# Designing a minibinder against a TIGR03086 family metal-binding protein

The target, from Pseudonocardiaceae, possibly one domain of the full protein: MTALVDMLDEAAEGFGGLVRTVAPGQWRLPTPCPDFTALAVVEHVVESLTQYADLVNINRFDPDVTVKLADTDVFAAYRAAAVRTISVWSRDGVIAAEHPMPWGLMPGRDLFGYLVLEHVVHGWDLATTTRQHIPFSYELVRAVDAIARDHSEQVLRQPYMFAAQVQVPGDAPLLDRLIGFLGRKTSAVD

The starting binder, 66 residues long: RRERRRRFRQKLRMYGFFILAAIKHGSKKALENLIKFLKKLAEKVDSGDARPVQELIDFLEKLLKQ

Predicted structure:
Amino acid sequence: MTALVDMLDEAAEGFGGLVRTVAPGQWRLPTPCPDFTALAVVEHVVESLTQYADLVNINRFDPDVTVKLADTDVFAAYRAAAVRTISVWSRDGVIAAEHPMPWGLMPGRDLFGYLVLEHVVHGWDLATTTRQHIPFSYELVRAVDAIARDHSEQVLRQPYMFAAQVQVPGDAPLLDRLIGFLGRKTSAVD
Amino acid sequence: RRERRRRFRQKLRMYGFFILAAIKHGSKKALENLIKFLKKLAEKVDSGDARPVQELIDFLEKLLKQ
């Protein structure tokens, strides 16, 4: 099992714990991610997990995959998708291989690293919205921060990637500094 | 606020990660194919999202010329 799989295992355990603990009235709350309710955040993560599993199992990236979840099924759906995708990507050679996107072969290591990043960042969205403790270790956050910062500002700030950085004190927790670097605005609910 | 436009923007965030991967590895062929993919996707968007999609395409085309 590679280091990236271990990181997704931790991220998925933490994210799943957040999902399990969301109170019934919280699913419709807006999150710091623009246009995402708490439910939509989890639907998006399940969509990503599904696309990642299908990329390996049937060599297909379907941009039209859409996940809609009933409030009572959210944890079960998330856990099933996470278990499936982790199992698929834990197979020998899968992370090390290239995978066929519609525009060409892409390295599995980069693709899977972004899945880990997505879990941590959206986990922050969900934890903040539902007032839960952040479940990610410093080491996981540090690894995700490194992935995010391994890109130029010019590239990161293109449409649909990340908004301009939000200022965060240099002595803030690493995750808060990462969230600000990725352009997250806590005023998305206003 | 239209739910379809919101879902479209949500999905394009995921494409952003895949675009980052393509740029990092720099194949001219991959960038050309990504531009074609985005142009095809742009045919499906509402007018409100057309400008940001075109800005992204323009950026990629400039990157390809370097």

The binder has three helices. The first lies across a largely nonpolar target surface that includes Tyr52, Phe61, Tyr114 and Met161, with the target's acidic Asp35, Glu47, Asp110 and Asp150 around it. The second meets the target's Trp103, and the third covers the target's stretch from Gln154 to Tyr160.

All structures and outcomes here are predictions from a structural model, and none has been verified by experiment. Each round mutates the template, meaning the best binder so far.

## The first helix and the target's Tyr160 region

Round 1 assesses R9Y with M14F, and predicted binding is weaker than the template's. The binder's Arg9 forms a salt bridge with target Asp35, which tyrosine gives up to rest on target Tyr160. Phenylalanine at 14 keeps methionine's contact with target His44 and adds Ser48, but elsewhere the binder's Leu20 and Val53 lose some packing. The missing charge pair may matter, although either mutation could be responsible.

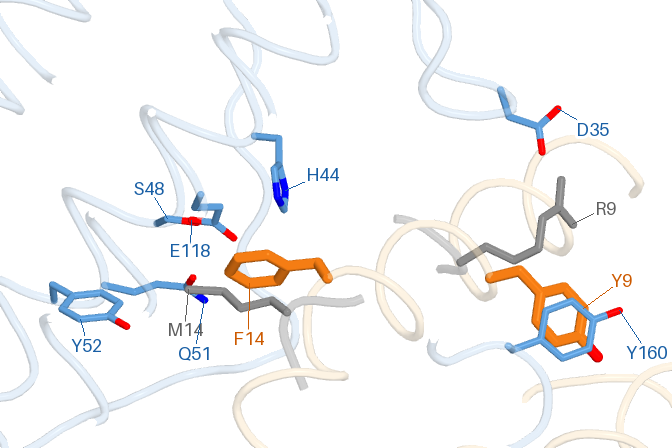
R9Y and M14F near target Asp35, His44, Ser48 and Tyr160, with old side chains gray, new ones orange and target residues blue. Each close-up shows one of several predicted models, with close polar atoms joined by dashes; the text follows the consensus of the predictions, so the two can differ.

In round 2, with I19K and F59R, the binder is expected to grip the target less well. In the template, Ile19 sits against target Met161, and Phe59, on the third helix, against target Gln154, Val155 and Gln158. The variant cannot be placed reliably, so its contacts are unknown. Putting charges where nonpolar side chains pack is a plausible cause.

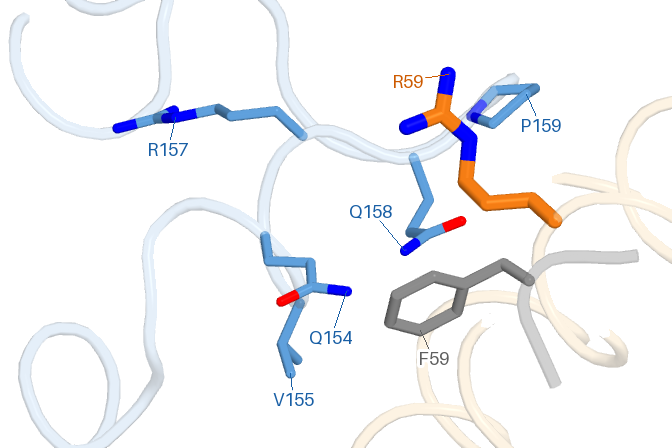
F59R beside target Gln154, Val155 and Gln158.

Round 3 tries M14R, which by the model's reckoning binds about as well as the template. Arginine retains the contact with target His44, reaches Glu47 and hydrogen-bonds to Gln51. Meanwhile, the binder's Lys11 gains a salt bridge to target Asp64 but loses its hydrogen bond to the Val65 backbone. These changes may cancel, and the template keeps methionine.

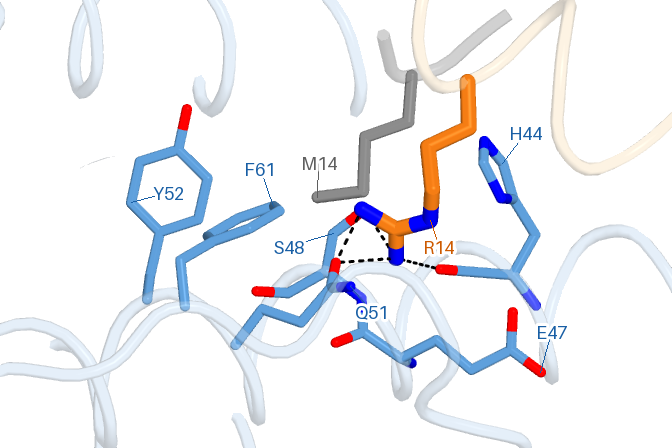
M14R among target His44, Glu47 and Gln51.

Round 4 pairs R13N with K24N, which is predicted to reduce affinity. Position 13 only grazes the target with either side chain. The binder's Lys24, however, has a salt bridge to target Asp150, which the shorter, neutral asparagine cannot make. That is the likelier cost, though it is not tested alone.

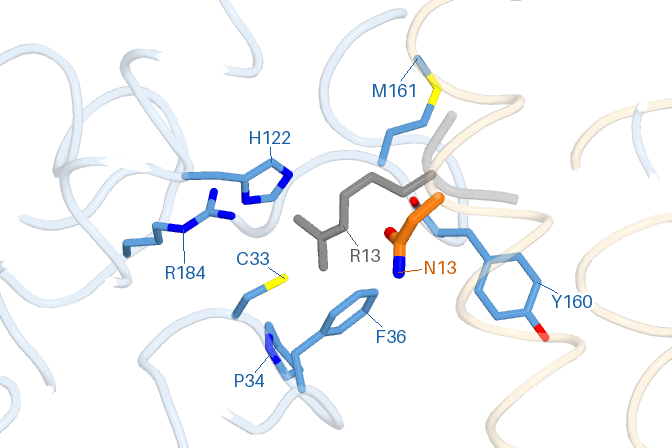
R13N near target Cys33, Pro34, Tyr160 and Met161.

Round 5 examines L12M, and computed binding is stronger than the template's. Leucine and methionine both lie against target Tyr160, so the contacts do not explain the gain. A flexible, sulfur-containing chain may simply fit the aromatic ring better. L12M enters the template.

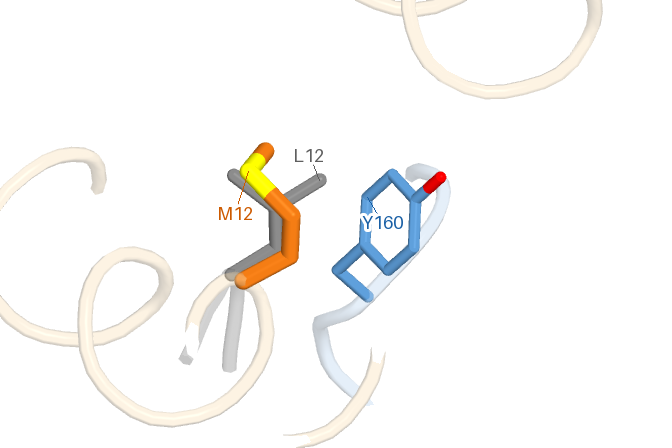
L12M next to target Tyr160.

## The target surface from Asp35 to Trp103

In round 6, with Q10W and M14Y, the modelled grip is worse. Tryptophan spreads over target Phe36, His44 and Glu47 but forfeits the hydrogen bond from binder Gln10 to the target's Asp35 backbone. Tyrosine adds hydrogen bonds to target Ser48 and Gln51 and touches Phe61. Between them, the binder's Lys11 leaves target Glu47 and Val65 for Asp64. The rings may disturb this polar network more than their new contacts repay.

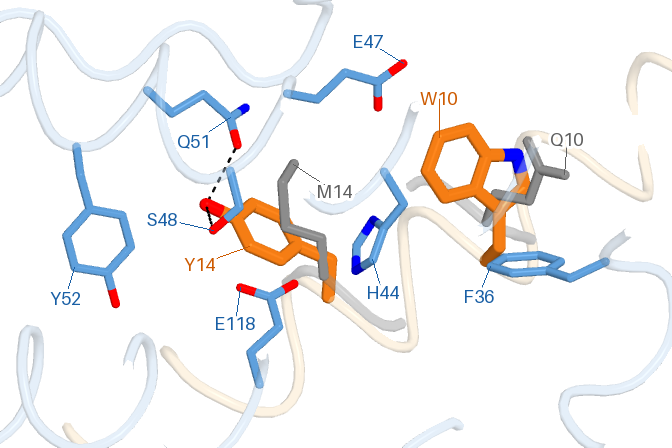
Q10W and M14Y near target Phe36, His44, Glu47, Ser48 and Gln51.

Round 7 tests F18W, which the model judges about as good a binder as the template. The binder's Phe18 nestles among target Tyr52, Phe61, Met101, Trp103 and Leu111. Tryptophan trades Leu111 for Gln51 and hydrogen-bonds to Tyr52. The pocket seems to accept either ring, and phenylalanine stays.

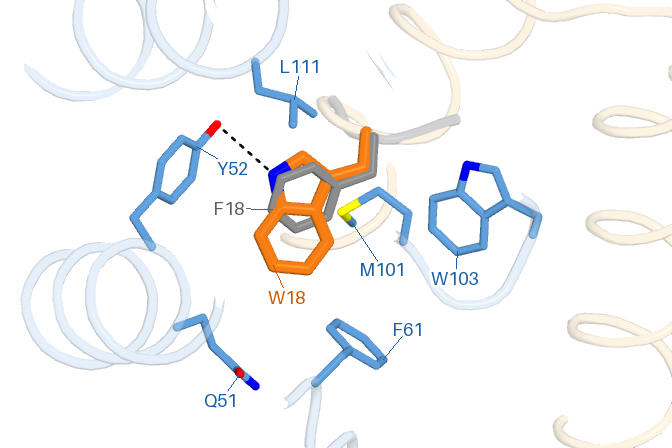
F18W among target Tyr52, Phe61, Met101 and Trp103.

Round 8 introduces F37Y, which is predicted to preserve affinity. On the second helix, Phe37 leans on target Pro102 and Trp103, and tyrosine extends this to Pro63. Its hydroxyl finds no hydrogen-bond partner on the target, perhaps explaining the lack of gain. The template is unchanged.

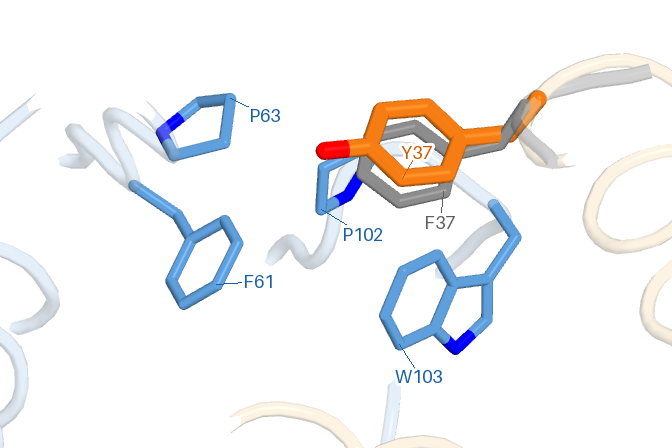
F37Y beside target Pro63, Pro102 and Trp103.

Round 9 concerns F8G with K11W, and predicted binding falls below the template's. The binder's Phe8 only brushes target Tyr160, and glycine makes no lasting contact, while also tending to destabilize helices. Tryptophan hardly meets the target, whereas Lys11 pairs with target Glu47 and bonds to the Val65 backbone. The binder's Arg6 and Gln10 also let go of target Asp35, suggesting that this end of the helix loosens.

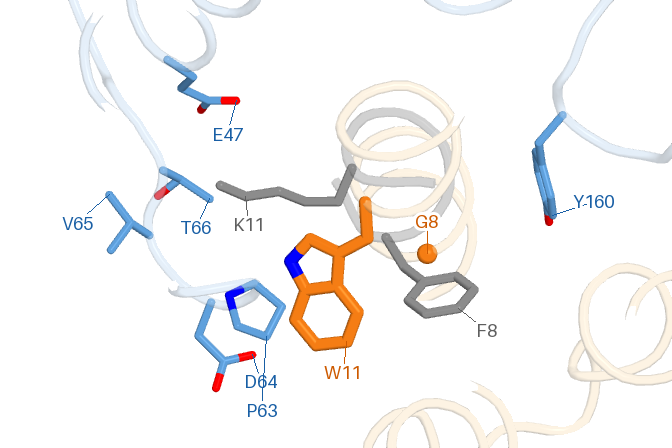
F8G and K11W near target Glu47, Asp64, Val65 and Tyr160.

In round 10, with Q10Y and M12L, the binder is expected to hold the target less firmly. Tyrosine keeps target Phe36, adds Cys33 and His44 and hydrogen-bonds to His122, but like tryptophan it loses the bond to the Asp35 backbone. Leucine still touches target Tyr160, yet it undoes the gain of round 5, so the tyrosine cannot be blamed alone.

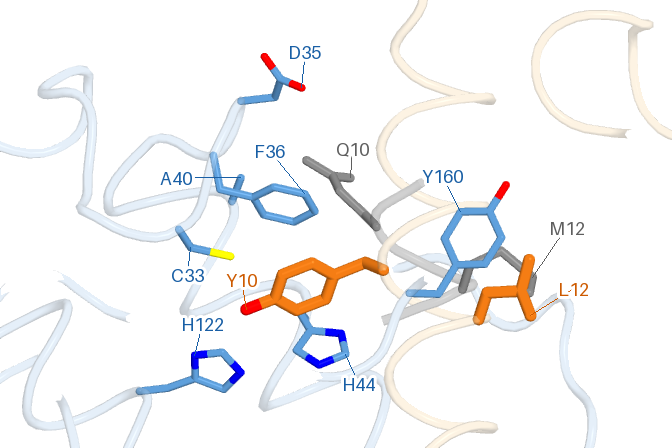
Q10Y and M12L near target Asp35, Phe36, His122 and Tyr160.

Round 11 combines R13Y with A30I, giving a far stronger binder than the template by the model's estimate. The binder's Arg13 by now rests on target Phe36, and tyrosine spans both Phe36 and Tyr160. On the second helix, Ala30 scarcely reaches the target, whereas isoleucine settles against Trp103, Gly104 and Met106. Both plausibly fill underused nonpolar space, but their shares cannot be separated. Both are carried forward.

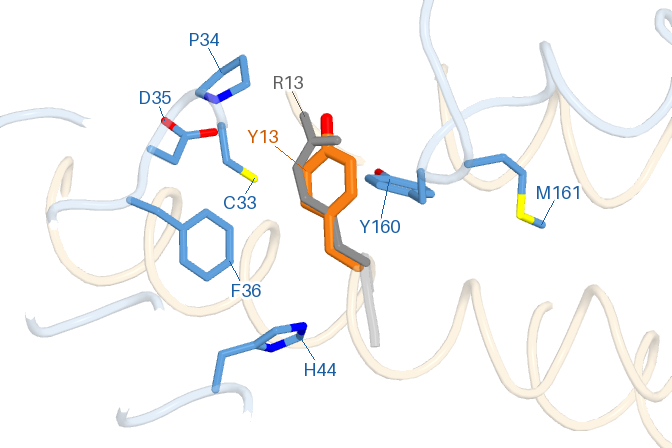
R13Y near target Phe36 and Tyr160.

Round 12 brings M14R with Y15L, predicted to enhance affinity. Arginine keeps methionine's contacts with target His44, Glu47 and Gln51, adding a salt bridge to Glu47 and hydrogen bonds to Gln51 and the backbones of Pro63 and Val65. Leucine still covers target Phe61 and Pro63 but drops tyrosine's backbone bond to Pro63. The binder's Lys11 shifts to target Asp64.

M14R alone made little difference in round 3. The smaller leucine may now give arginine room to reach the target loop, although the template has also changed since then. Both mutations are kept.

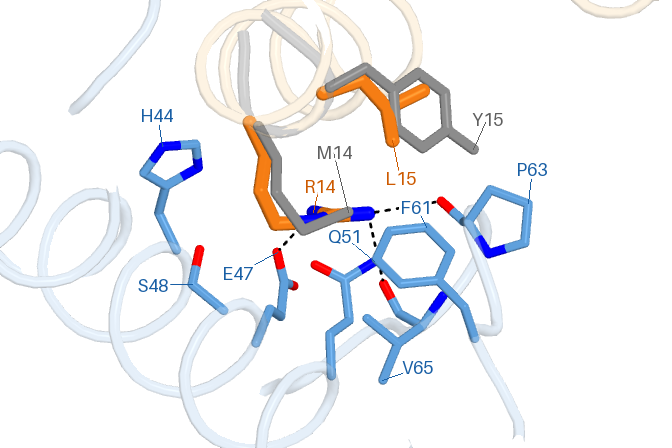
M14R and Y15L near target Glu47, Gln51, Phe61, Pro63 and Val65.

## The target surfaces around Asp110 and Val155

Round 13 assesses A21M with F59H, and computed binding is far weaker than the template's. The binder's Ala21 sits against target Tyr114, and methionine extends to Met106, Asp110 and Leu111 as well. Neighboring contacts rearrange, with binder Leu20 leaving Tyr114, which suggests crowding. Histidine hydrogen-bonds to target Gln154 but loses phenylalanine's packing on Val155 and Gln158. Either change could account for the drop.

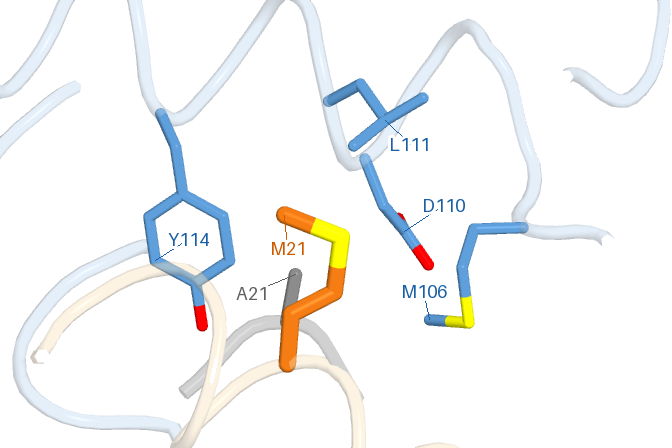
A21M among target Met106, Asp110, Leu111 and Tyr114.

In round 14, with L15A and F59W, the predicted grip weakens. Alanine no longer reaches target Phe61 and Pro63, as leucine does. Tryptophan keeps phenylalanine's partners, target Gln154, Val155 and Gln158, though the binder's nearby Glu55 slips off target Pro159. The gap at 15 is the simpler explanation, but the larger ring may contribute.

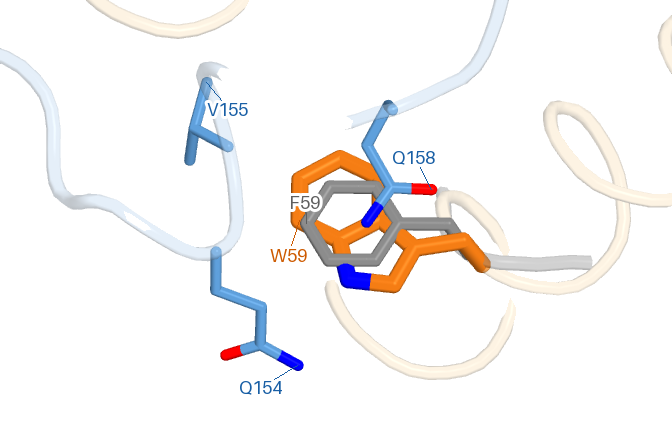
F59W against target Gln154, Val155 and Gln158.

Round 15 tries K11R with H25Y, which the model rates level with the template. Arginine maintains lysine's salt bridge to target Asp64 and also touches Pro63. Tyrosine stays against target Asp110 without histidine's hydrogen bond, and binder Lys24 loses its bond to the target's Asp150 backbone. Small gains and losses may balance, and neither mutation is kept.

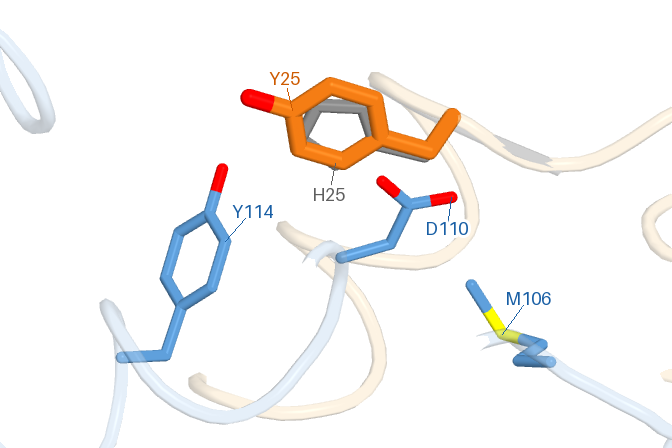
H25Y near target Met106, Asp110 and Tyr114.

## The whole interface

The best design comes from round 12 and carries L12M, R13Y, M14R, Y15L and A30I. It is predicted to bind far better than the starting binder, with a confidently modelled interface.

Its sequence: RRERRRRFRQKMYRLGFFILAAIKHGSKKILENLIKFLKKLAEKVDSGDARPVQELIDFLEKLLKQ

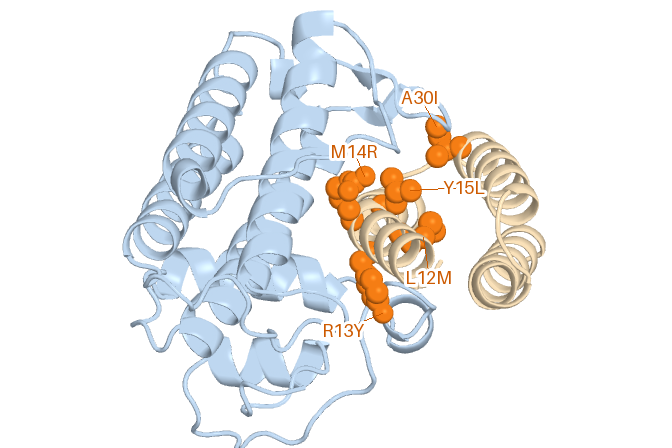
The final complex, with the target pale blue, the binder pale orange and side chains that differ from the start as orange spheres.

The predictions favor a nonpolar center on the binder's first helix: Phe17, Ile19 and Leu20, with phenylalanine or tryptophan at 18 in the pocket by target Tyr52. Around it they favor binder Met12 and Tyr13 on target Tyr160, Leu15 on target Phe61, and Ile30 with an aromatic at 37 on target Trp103. On the third helix, Phe59 covers target Val155, and no variant replacing it does as well.

For the polar positions, the predictions favor binder Arg14 alongside Leu15, reaching target Glu47 and the nearby loop backbone. They also support keeping Arg9 and Gln10 at target Asp35, lysine or arginine at 11 by target Asp64, and Lys24 at target Asp150.

Changes to avoid, all inferred from paired mutations, are aromatic rings at binder positions 9, 10, 11 and 14, glycine at 8, alanine at 15, bulk at 21, loss of the charge at 24, and charges at 19 or 59. Extra contacts alone do not ensure better predicted binding, particularly when they displace an existing salt bridge or hydrogen bond.